Q: The target is an archaeal ArnR1-like winged helix-turn-helix domain-containing protein, with this sequence: MDREELEGFILSNPKRRQIVNALEEEGTSSLSRIAKKKRIPEKFAKELMSELVDKGVVDKDGEKYSLSDVGEKIVADSHRFESG

The starting binder is an antibody Fv: VH: EVKLHQSGAELVNPGASVKISCKAPGYTFTSNDIEWVKQRPGHGLEWIGEIILVAGYANYNEKFKDKATFTADTSSNTAYMQLSSLTSDDSAVYYCAKNNFNYWGQGTTVTVSS VL: DIELTQSPSSMYASLGERVTITCKASQDIKIFLNWFQQKPGKSPKTLIYHATKLADGVPSRFSGSGSGQDYSLIISSLEFEDMGIYYCLQYQYDTWTFGGGTKLELK

The predicted pose of the binder on its target:
């Protein structure tokens, strides 16, 4: 999946945006902490996170998650549009 | 051109249920979001909700949470929407869409008789 | 829920005319707005995504602009095939909402 397609995958759904923004804010976090912080059912958050890991947006190390280099760039670029 | 295929038109009595199918050609769609949309005659479009992953992970518009139920069958690449306790307000064309609406089904007309 | 107000609700335009349709959001929806075209008896078709990006296979006479709360769809030179109803959609928040639509008819 090229970077533009990956960006569309992340940005097209608000729940995926909520997860990646939480990881940007915290750096490294656990599934349960993100689910609680964003008020997403943990089972639902698990499936969204698994997609993000499988597509290379998120790195998983044990029970901890963080944005990959690609994930960091996509999330950072999305914020430039927010300030207009 | 990739198109989603929806089940055919339904004419049903008030109080009944219907189940609309939405099949994606040539894909396992369990990795893709499926959106469901309602369009009544003379009215615009309404987002009913989505199923993001495998069945059981659905996000509903609060307006439709007691009306619609989403499921999927990955072996047939088919998503389903069941509408329950039908009334005349449920008479509409229903669409499925995927990949941020890049692909749409042809629509399924549901007519609830009086 | 976020309200999207489209203007005008309907309009007539001549071939070759520049057409502008607007969508105003009740809250900041950033770039998360799509534009759709629906011809009579057909499913909607995506024209613009992320407020300004042209969808694959859509003619370059279509463009989108705006951010925040004010968005526009522009048809630079109207063609016969552009008749139909145009909708905006926001997907910034968990509940997605469509605008009321703009019917475009040949003058």
């Amino acid at each position: 999946m090229d970077r533009e397609e990956l960006e569309g995958f992340i940005l097209s759904n608000p729940k995926r945006r909520q997860i990646v923004n939480a990881l940007e804010e915290e750096g490294t976090s656990s599934l349960s902490r993100i689910a609680k912080k964003k008020r997403i059912p943990e089972k639902f958050a698990k499936e969204l996170m698994s997609e993000l890991v499988d597509k290379g947006v998120v790195d998983k190390d044990g029970e901890k998650y963080s944005l990959s280099d690609v994930g960091e760039k996509i999330v950072a670029d999305s914020h430039r549009f927010e300030s207009g | 051109e990739v198109k989603l295929h929806q089940s055919g038109a339904e004419l049903v009595n008030p109080g009944a249920s219907v189940k609309i199918s939405c099949k994606a050609p040539g894909y396992t769609f369990t990795s893709n979001d499926i959106e469901w949309v309602k369009q009544r005659p003379g009215h615009g479009l309404e987002w009913i909700g989505e199923i993001i992953l495998v069945a059981g992970y659905a996000n509903y518009n609060e307006k439709f949470k007691d009306k619609a139920t989403f499921t999927a069958d990955t072996s047939s690449n088919t998503a389903y929407m069941q509408l329950s306790s039908l009334t005349s307000d449920d008479s509409a064309v229903y669409y499925c869409a995927k990949n941020n609406f890049n692909y749409w089904g042809q629509g399924t007309t549901v007519t609830v008789s009086s | 829920d976020i309200e999207l107000t489209q203007s005008p609700s309907s309009m007539y335009a001549s071939l070759g005319e520049r057409v502008t349709i607007t969508c105003k959001a009740s809250q900041d929806i950033k770039i998360f707005l799509n534009w759709f075209q629906q011809k009579p008896g057909k499913s909607p078709k995506t024209l613009i995504y992320h407020a300004t990006k042209l969808a694959d296979g859509v003619p370059s006479r279509f463009s989108g602009s705006g951010s925040g709360q004010d968005y526009s769809l522009i048809i630079s030179s109207l063609e016969f095939e552009d008749m139909g109803i145009y909708y905006c959609l926001q997907y910034q928040y968990d509940t997605w909402t469509f605008g009321g639509g703009t019917k475009l008819e040949l003058k």

Where do they meet?

A: Every structure and binding outcome here is computed rather than measured. Numbering runs sequentially along each chain. The site centres on target L11 to Q18, which includes the positively charged K15, R16 and R17. The heavy chain also reaches target F44, E47 and E51, and the light chain reaches target E7, F81 and E82. Each variant is made from the baseline, the best design so far, and compared with it.

Q: What happens with light I31L and light W96L?

A: Predicted binding is greatly reduced. Light I31 in CDR-L1 rests against target F81, and light W96 in CDR-L3 against target P14. With both leucines, the model cannot place the antibody reliably, and either swap could be responsible.

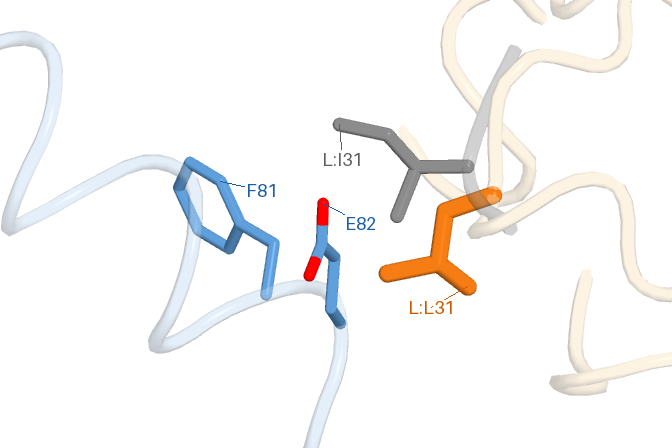
Light I31L near target F81 and E82, with the old side chain gray, the new one orange and target residues blue. In every panel, a dashed line is a polar contact in that particular model; the discussion ignores those that don't recur across predictions.

Q: And light Q92E?

A: It ranks far worse. This CDR-L3 glutamine has a backbone hydrogen bond with target R17. Glutamate might seem suited to a neighbouring arginine, but the predicted complex is too uncertain to explain the loss.

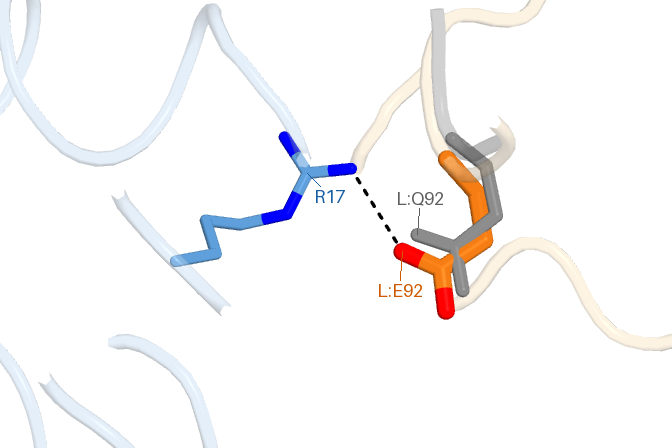
Light Q92E beside target R17.

Q: What about heavy L53G with heavy Y57H?

A: The pair is expected to hurt badly. In CDR-H2, heavy L53 lies against target E47 and E51, and heavy Y57 against target F44. The variant has no dependable binding geometry. Both swaps shrink side chains, so lost packing is a plausible cause.

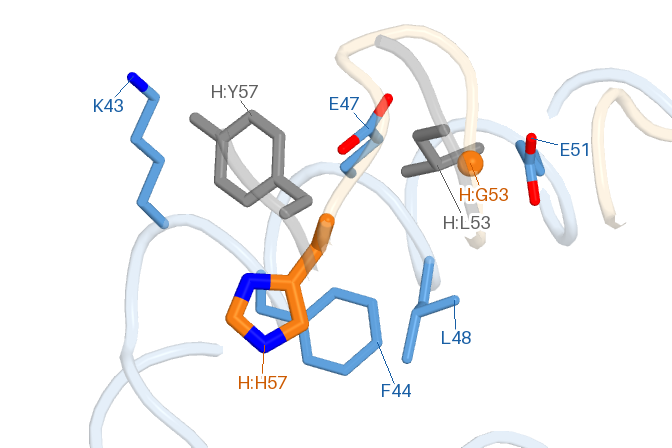
Heavy L53G and Y57H near target F44, E47 and E51.

Q: How about heavy T30I with light W96R?

A: Predicted binding is improved, and this becomes the baseline. Light R96 lies against target P14 as the tryptophan did, while heavy position 30 in CDR-H1 has no consistent contact before or after. Elsewhere, heavy V54 gains contact with target E51. Arginine's long side chain may stand in for the ring, but neither swap can be credited alone.

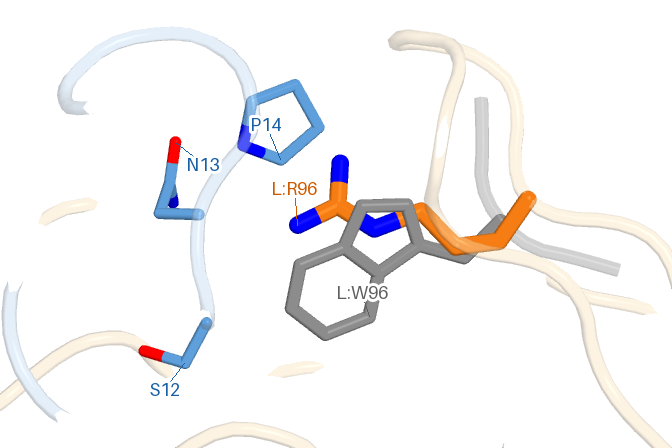
Light W96R near target S12, N13 and P14.

Q: What does light Y93P do?

A: It gives a much poorer predicted binder. The tyrosine only grazes target P14, yet the variant cannot be placed with confidence. Proline restricts the backbone and may distort CDR-L3, where neighbouring residues hold target K15 and R17.

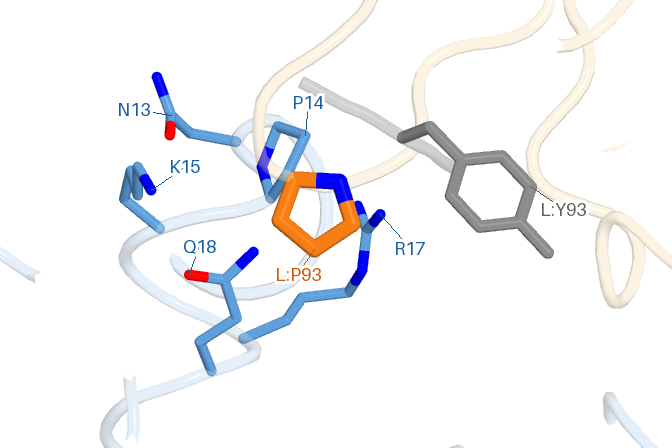
Light Y93P, overlaid on the baseline pose, near target P14, K15 and R17.

Q: And light Q92E on the present baseline?

A: It ranks better and is carried forward. The backbone hydrogen bond with target R17 remains, and the glutamate adds a salt bridge to that arginine, a likely source of the gain. The same swap ranks far worse without heavy I30 and light R96, so its value depends on context. Perhaps light R96 offsets the loop's added negative charge.

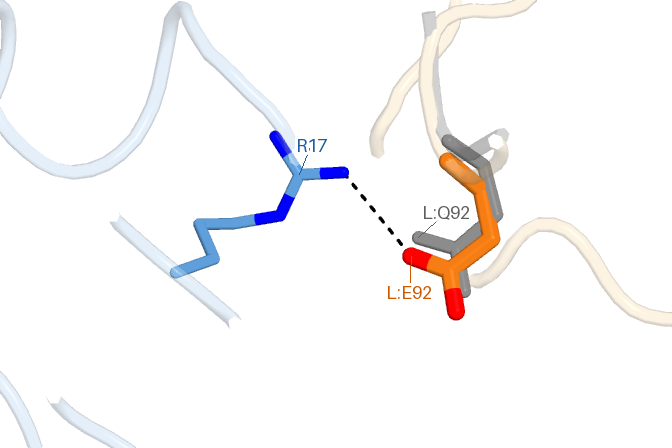
Light Q92E next to target R17.

Q: What about heavy N99D with heavy N102A?

A: Together they are expected to help, and both join the baseline. Neither CDR-H3 position touches the target consistently, before or after, so their contacts do not explain the gain.

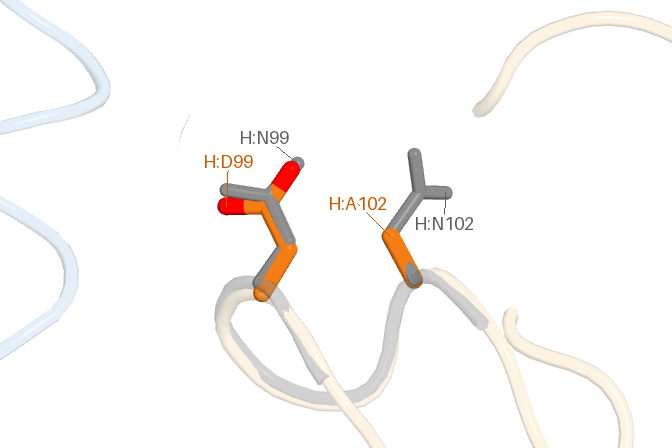
Heavy N99D and N102A, with no target residue near enough to draw.

Q: How do heavy S31D and light D94E fare?

A: Predicted binding is sharply reduced. Light E94 keeps the aspartate's packing and salt bridge with target K15 and its hydrogen bond to target Q18. In CDR-H1, heavy D31 gives up serine's hydrogen bond to target R16, forming a salt bridge with target K55 but approaching the negative target E51. Heavy I30, which in this baseline touches target E5 and F9, loses those contacts. New packing elsewhere, heavy I52 with target K15 and light K53 with target F81, does not compensate. The disturbance around heavy 31 looks the likelier cause, though it is not isolated.

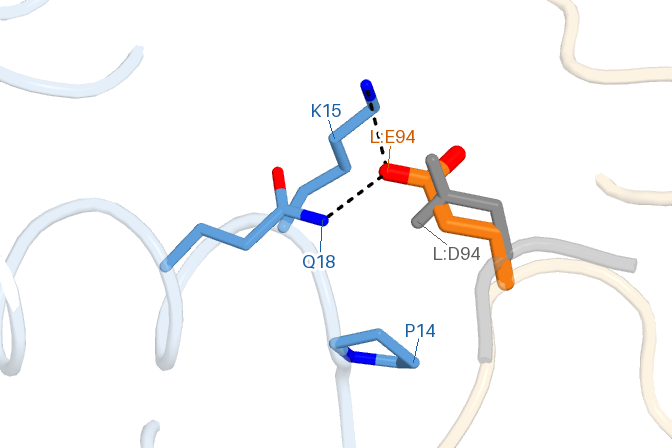
Light D94E near target P14, K15 and Q18.

Q: And heavy A102S with light E92Q?

A: This variant ranks worse. Heavy 102 still has no regular target contact. Light Q92 keeps the backbone hydrogen bond with target R17 but loses the salt bridge, probably the main cost, even though heavy S31 gains contact with target F9.

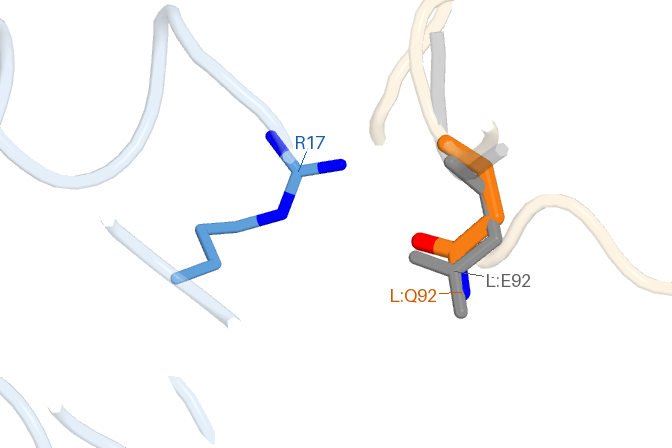
Light E92Q beside target R17.

Q: What follows from heavy E50N with light Y91E?

A: The result is a far poorer predicted binder. Heavy E50 in CDR-H2 hydrogen-bonds to target N13. Light Y91 in CDR-L3 sits against target S12 and has a backbone hydrogen bond with target R17. No reliable arrangement emerges for the variant, and the swaps' effects cannot be separated.

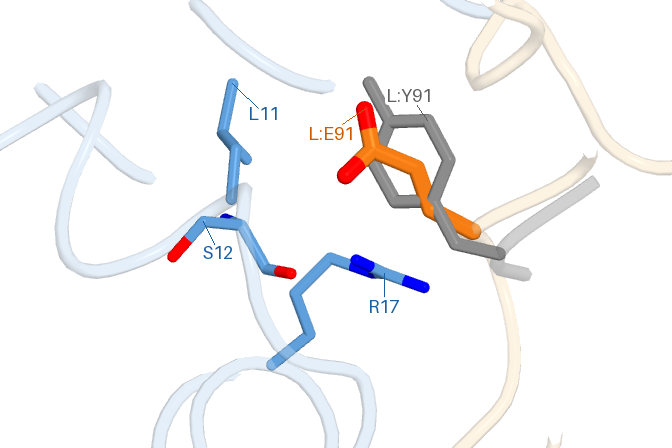
Light Y91E, overlaid on the baseline pose, near target L11, S12 and R17.

Q: What about heavy Y57V alone?

A: It is expected to hurt severely. The tyrosine meets the ring of target F44, and with valine the antibody's placement becomes uncertain. A short, branched side chain probably cannot supply the same reach or broad surface.

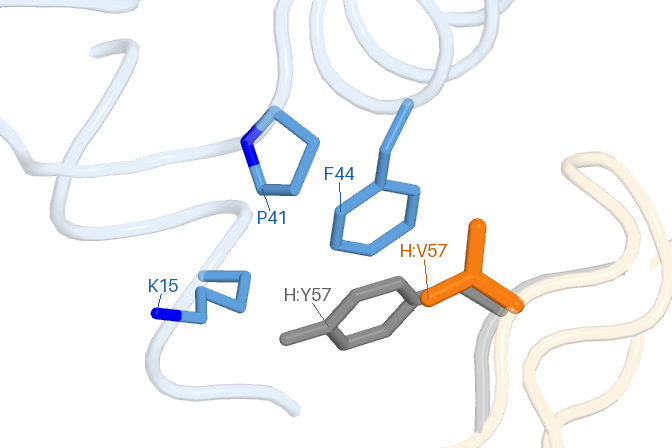
Heavy Y57V, overlaid on the baseline pose, near target K15, P41 and F44.

Q: And light E92Q by itself?

A: Predicted binding is reduced. Again the salt bridge to target R17 goes, the backbone hydrogen bond stays, and heavy S31 picks up target F9. Glutamine is about the size of glutamate, so this single swap points to the charge.

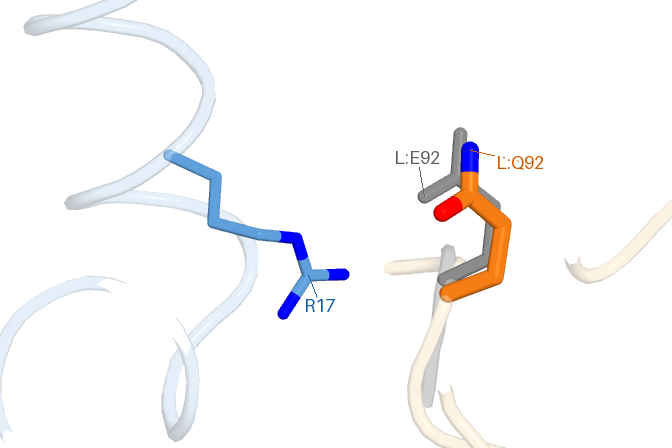
Light E92Q next to target R17.

Q: How does light E92S compare with the baseline?

A: It ranks far worse. Serine also keeps the backbone hydrogen bond and loses the salt bridge with target R17, while heavy S31 gains target F9. Side-chain length may matter too, but the contacts do not show why serine costs more than glutamine.

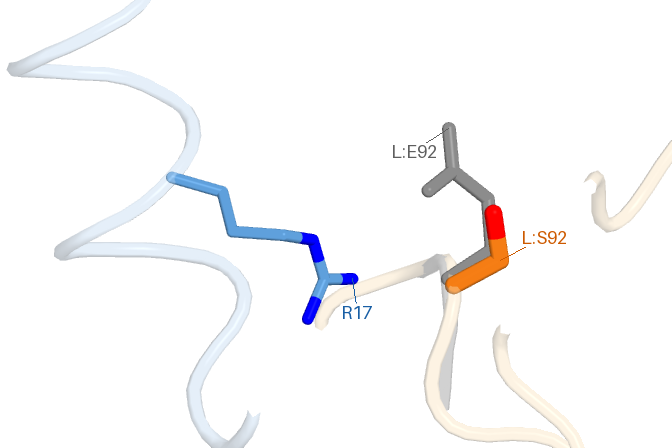
Light E92S beside target R17.

Q: What about heavy N100H with light F32W?

A: Predicted binding is greatly reduced. Heavy N100 in CDR-H3 nestles against target S12, and light F32 in CDR-L1 against target L11 and R17. The model finds no convincing fit for the variant. Both replacements are larger, so either may crowd the centre of the site.

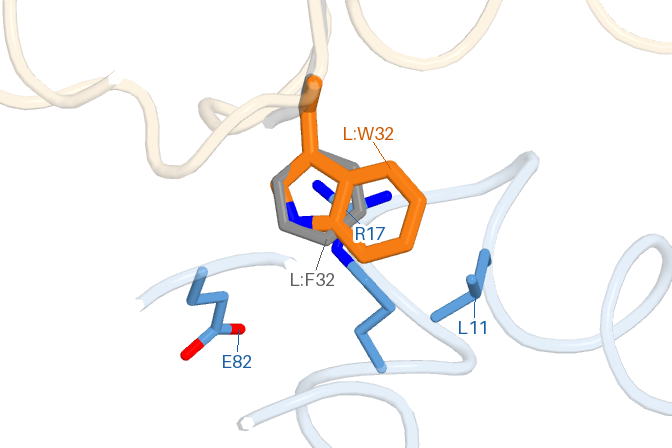
Light F32W, overlaid on the baseline pose, near target L11, R17 and E82.

Q: And heavy Y57I with light Y91L?

A: That is a much poorer predicted binder. The tyrosines cover target F44 and S12 respectively, and without them the complex is poorly defined. The replacements are hydrophobic, which suggests that hydrophobicity alone is insufficient at one or both positions.

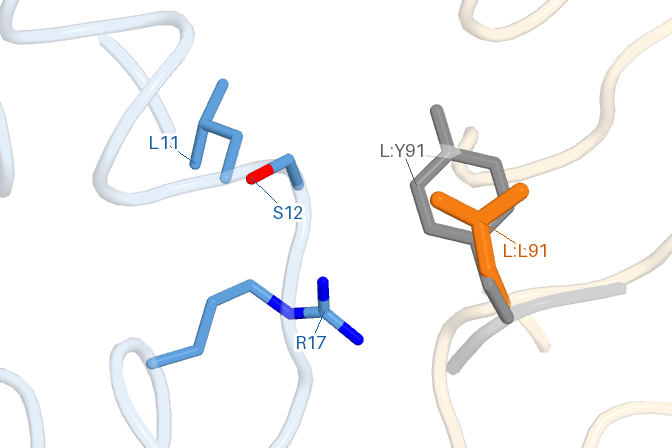
Light Y91L, overlaid on the baseline pose, near target L11, S12 and R17.

Q: What does heavy Y57N do?

A: It ranks far worse. Small, polar asparagine is unlikely to reproduce tyrosine's packing against target F44, though the prediction is too uncertain to show its contacts.

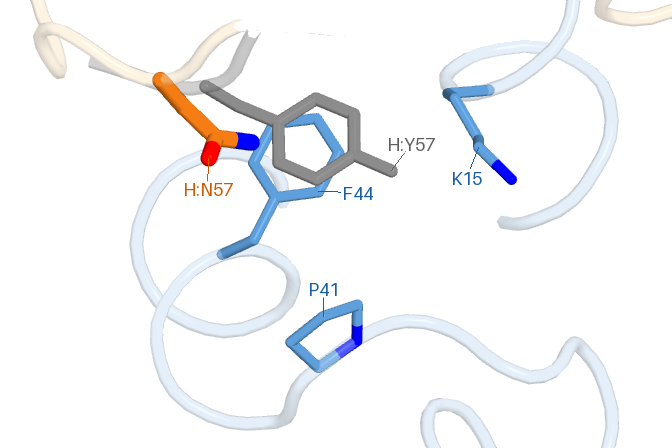
Heavy Y57N, overlaid on the baseline pose, near target K15, P41 and F44.

Q: How about light F32Y with light E92T?

A: The combination is expected to hurt greatly. Light Y32 keeps target L11 and R17 and adds packing and a hydrogen bond with target E82. Light T92 retains the backbone hydrogen bond with target R17 but loses the salt bridge. Nearby, light D94 loses its packing with target K15 and its hydrogen bond to target Q18, and light R96 trades target P14 for a hydrogen bond to the backbone of target S12. Heavy S31 gains target F9. The CDR-L3 losses probably outweigh the gains, leaving the effect of light F32Y alone unknown.

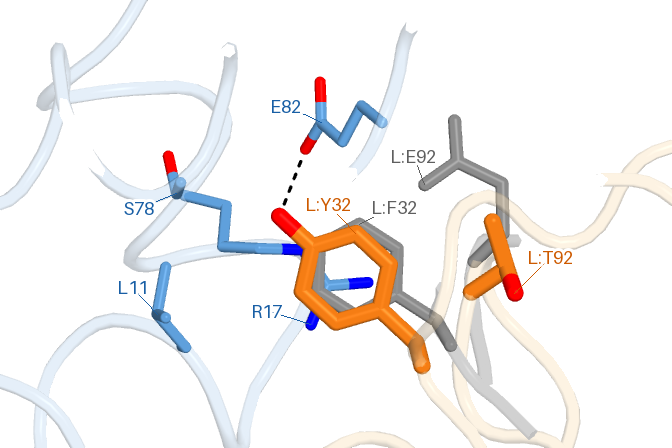
Light F32Y and E92T near target L11, R17 and E82.

Q: And heavy Y57R with light F32L?

A: Predicted binding is strongly reduced. Heavy R57 still touches target F44, and light L32 still touches target L11 and R17. However, light K30 and I31 lose their packing with target E82 and F81 respectively, and light D94 loses its hydrogen bond to target Q18. Reaching the same neighbours may not preserve the fit that the aromatic rings provide.

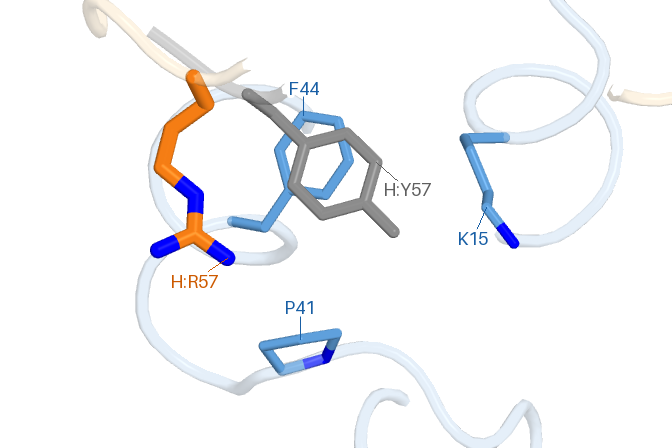
Heavy Y57R near target K15, P41 and F44.

Q: Which design ranks best overall?

A: The one carrying heavy T30I, N99D and N102A with light Q92E and W96R. It is a far better predicted binder than the start, and its interface is modelled with confidence.

Its sequence is: VH: EVKLHQSGAELVNPGASVKISCKAPGYTFISNDIEWVKQRPGHGLEWIGEIILVAGYANYNEKFKDKATFTADTSSNTAYMQLSSLTSDDSAVYYCAKDNFAYWGQGTTVTVSS VL: DIELTQSPSSMYASLGERVTITCKASQDIKIFLNWFQQKPGKSPKTLIYHATKLADGVPSRFSGSGSGQDYSLIISSLEFEDMGIYYCLQYEYDTRTFGGGTKLELK

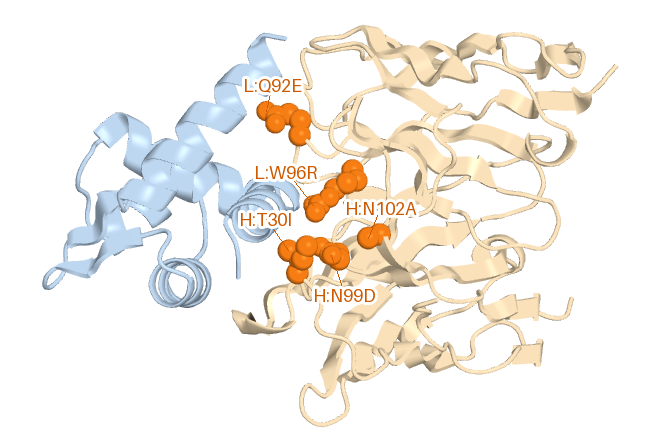
The whole final complex, with the target pale blue, the binder pale orange and side chains that differ from the start as orange spheres.

Q: What does this target want from a binder?

A: The predictions favor acidic side chains facing its basic stretch: light D94 at target K15, heavy D33 at target R16 and light E92 at target R17. Only light 92 is tested by single swaps, and glutamate is favored there with heavy I30 and light R96 already present.

They also favor tyrosine at heavy 57 against target F44. Paired swaps suggest, less firmly, keeping the rings of light F32 and Y91 around target L11, S12 and R17, and the polar heavy S31, E50 and N100 at target R16, N13 and S12 respectively. Heavy I30 with light R96, and heavy D99 with A102, are supported as pairs.

The predictions disfavor small side chains at heavy 57, proline at light 93 and, in the final design, neutral replacements for light E92. Extra bulk at the centre of the site and an acid close to target E51 also look risky, although that evidence comes from combined swaps.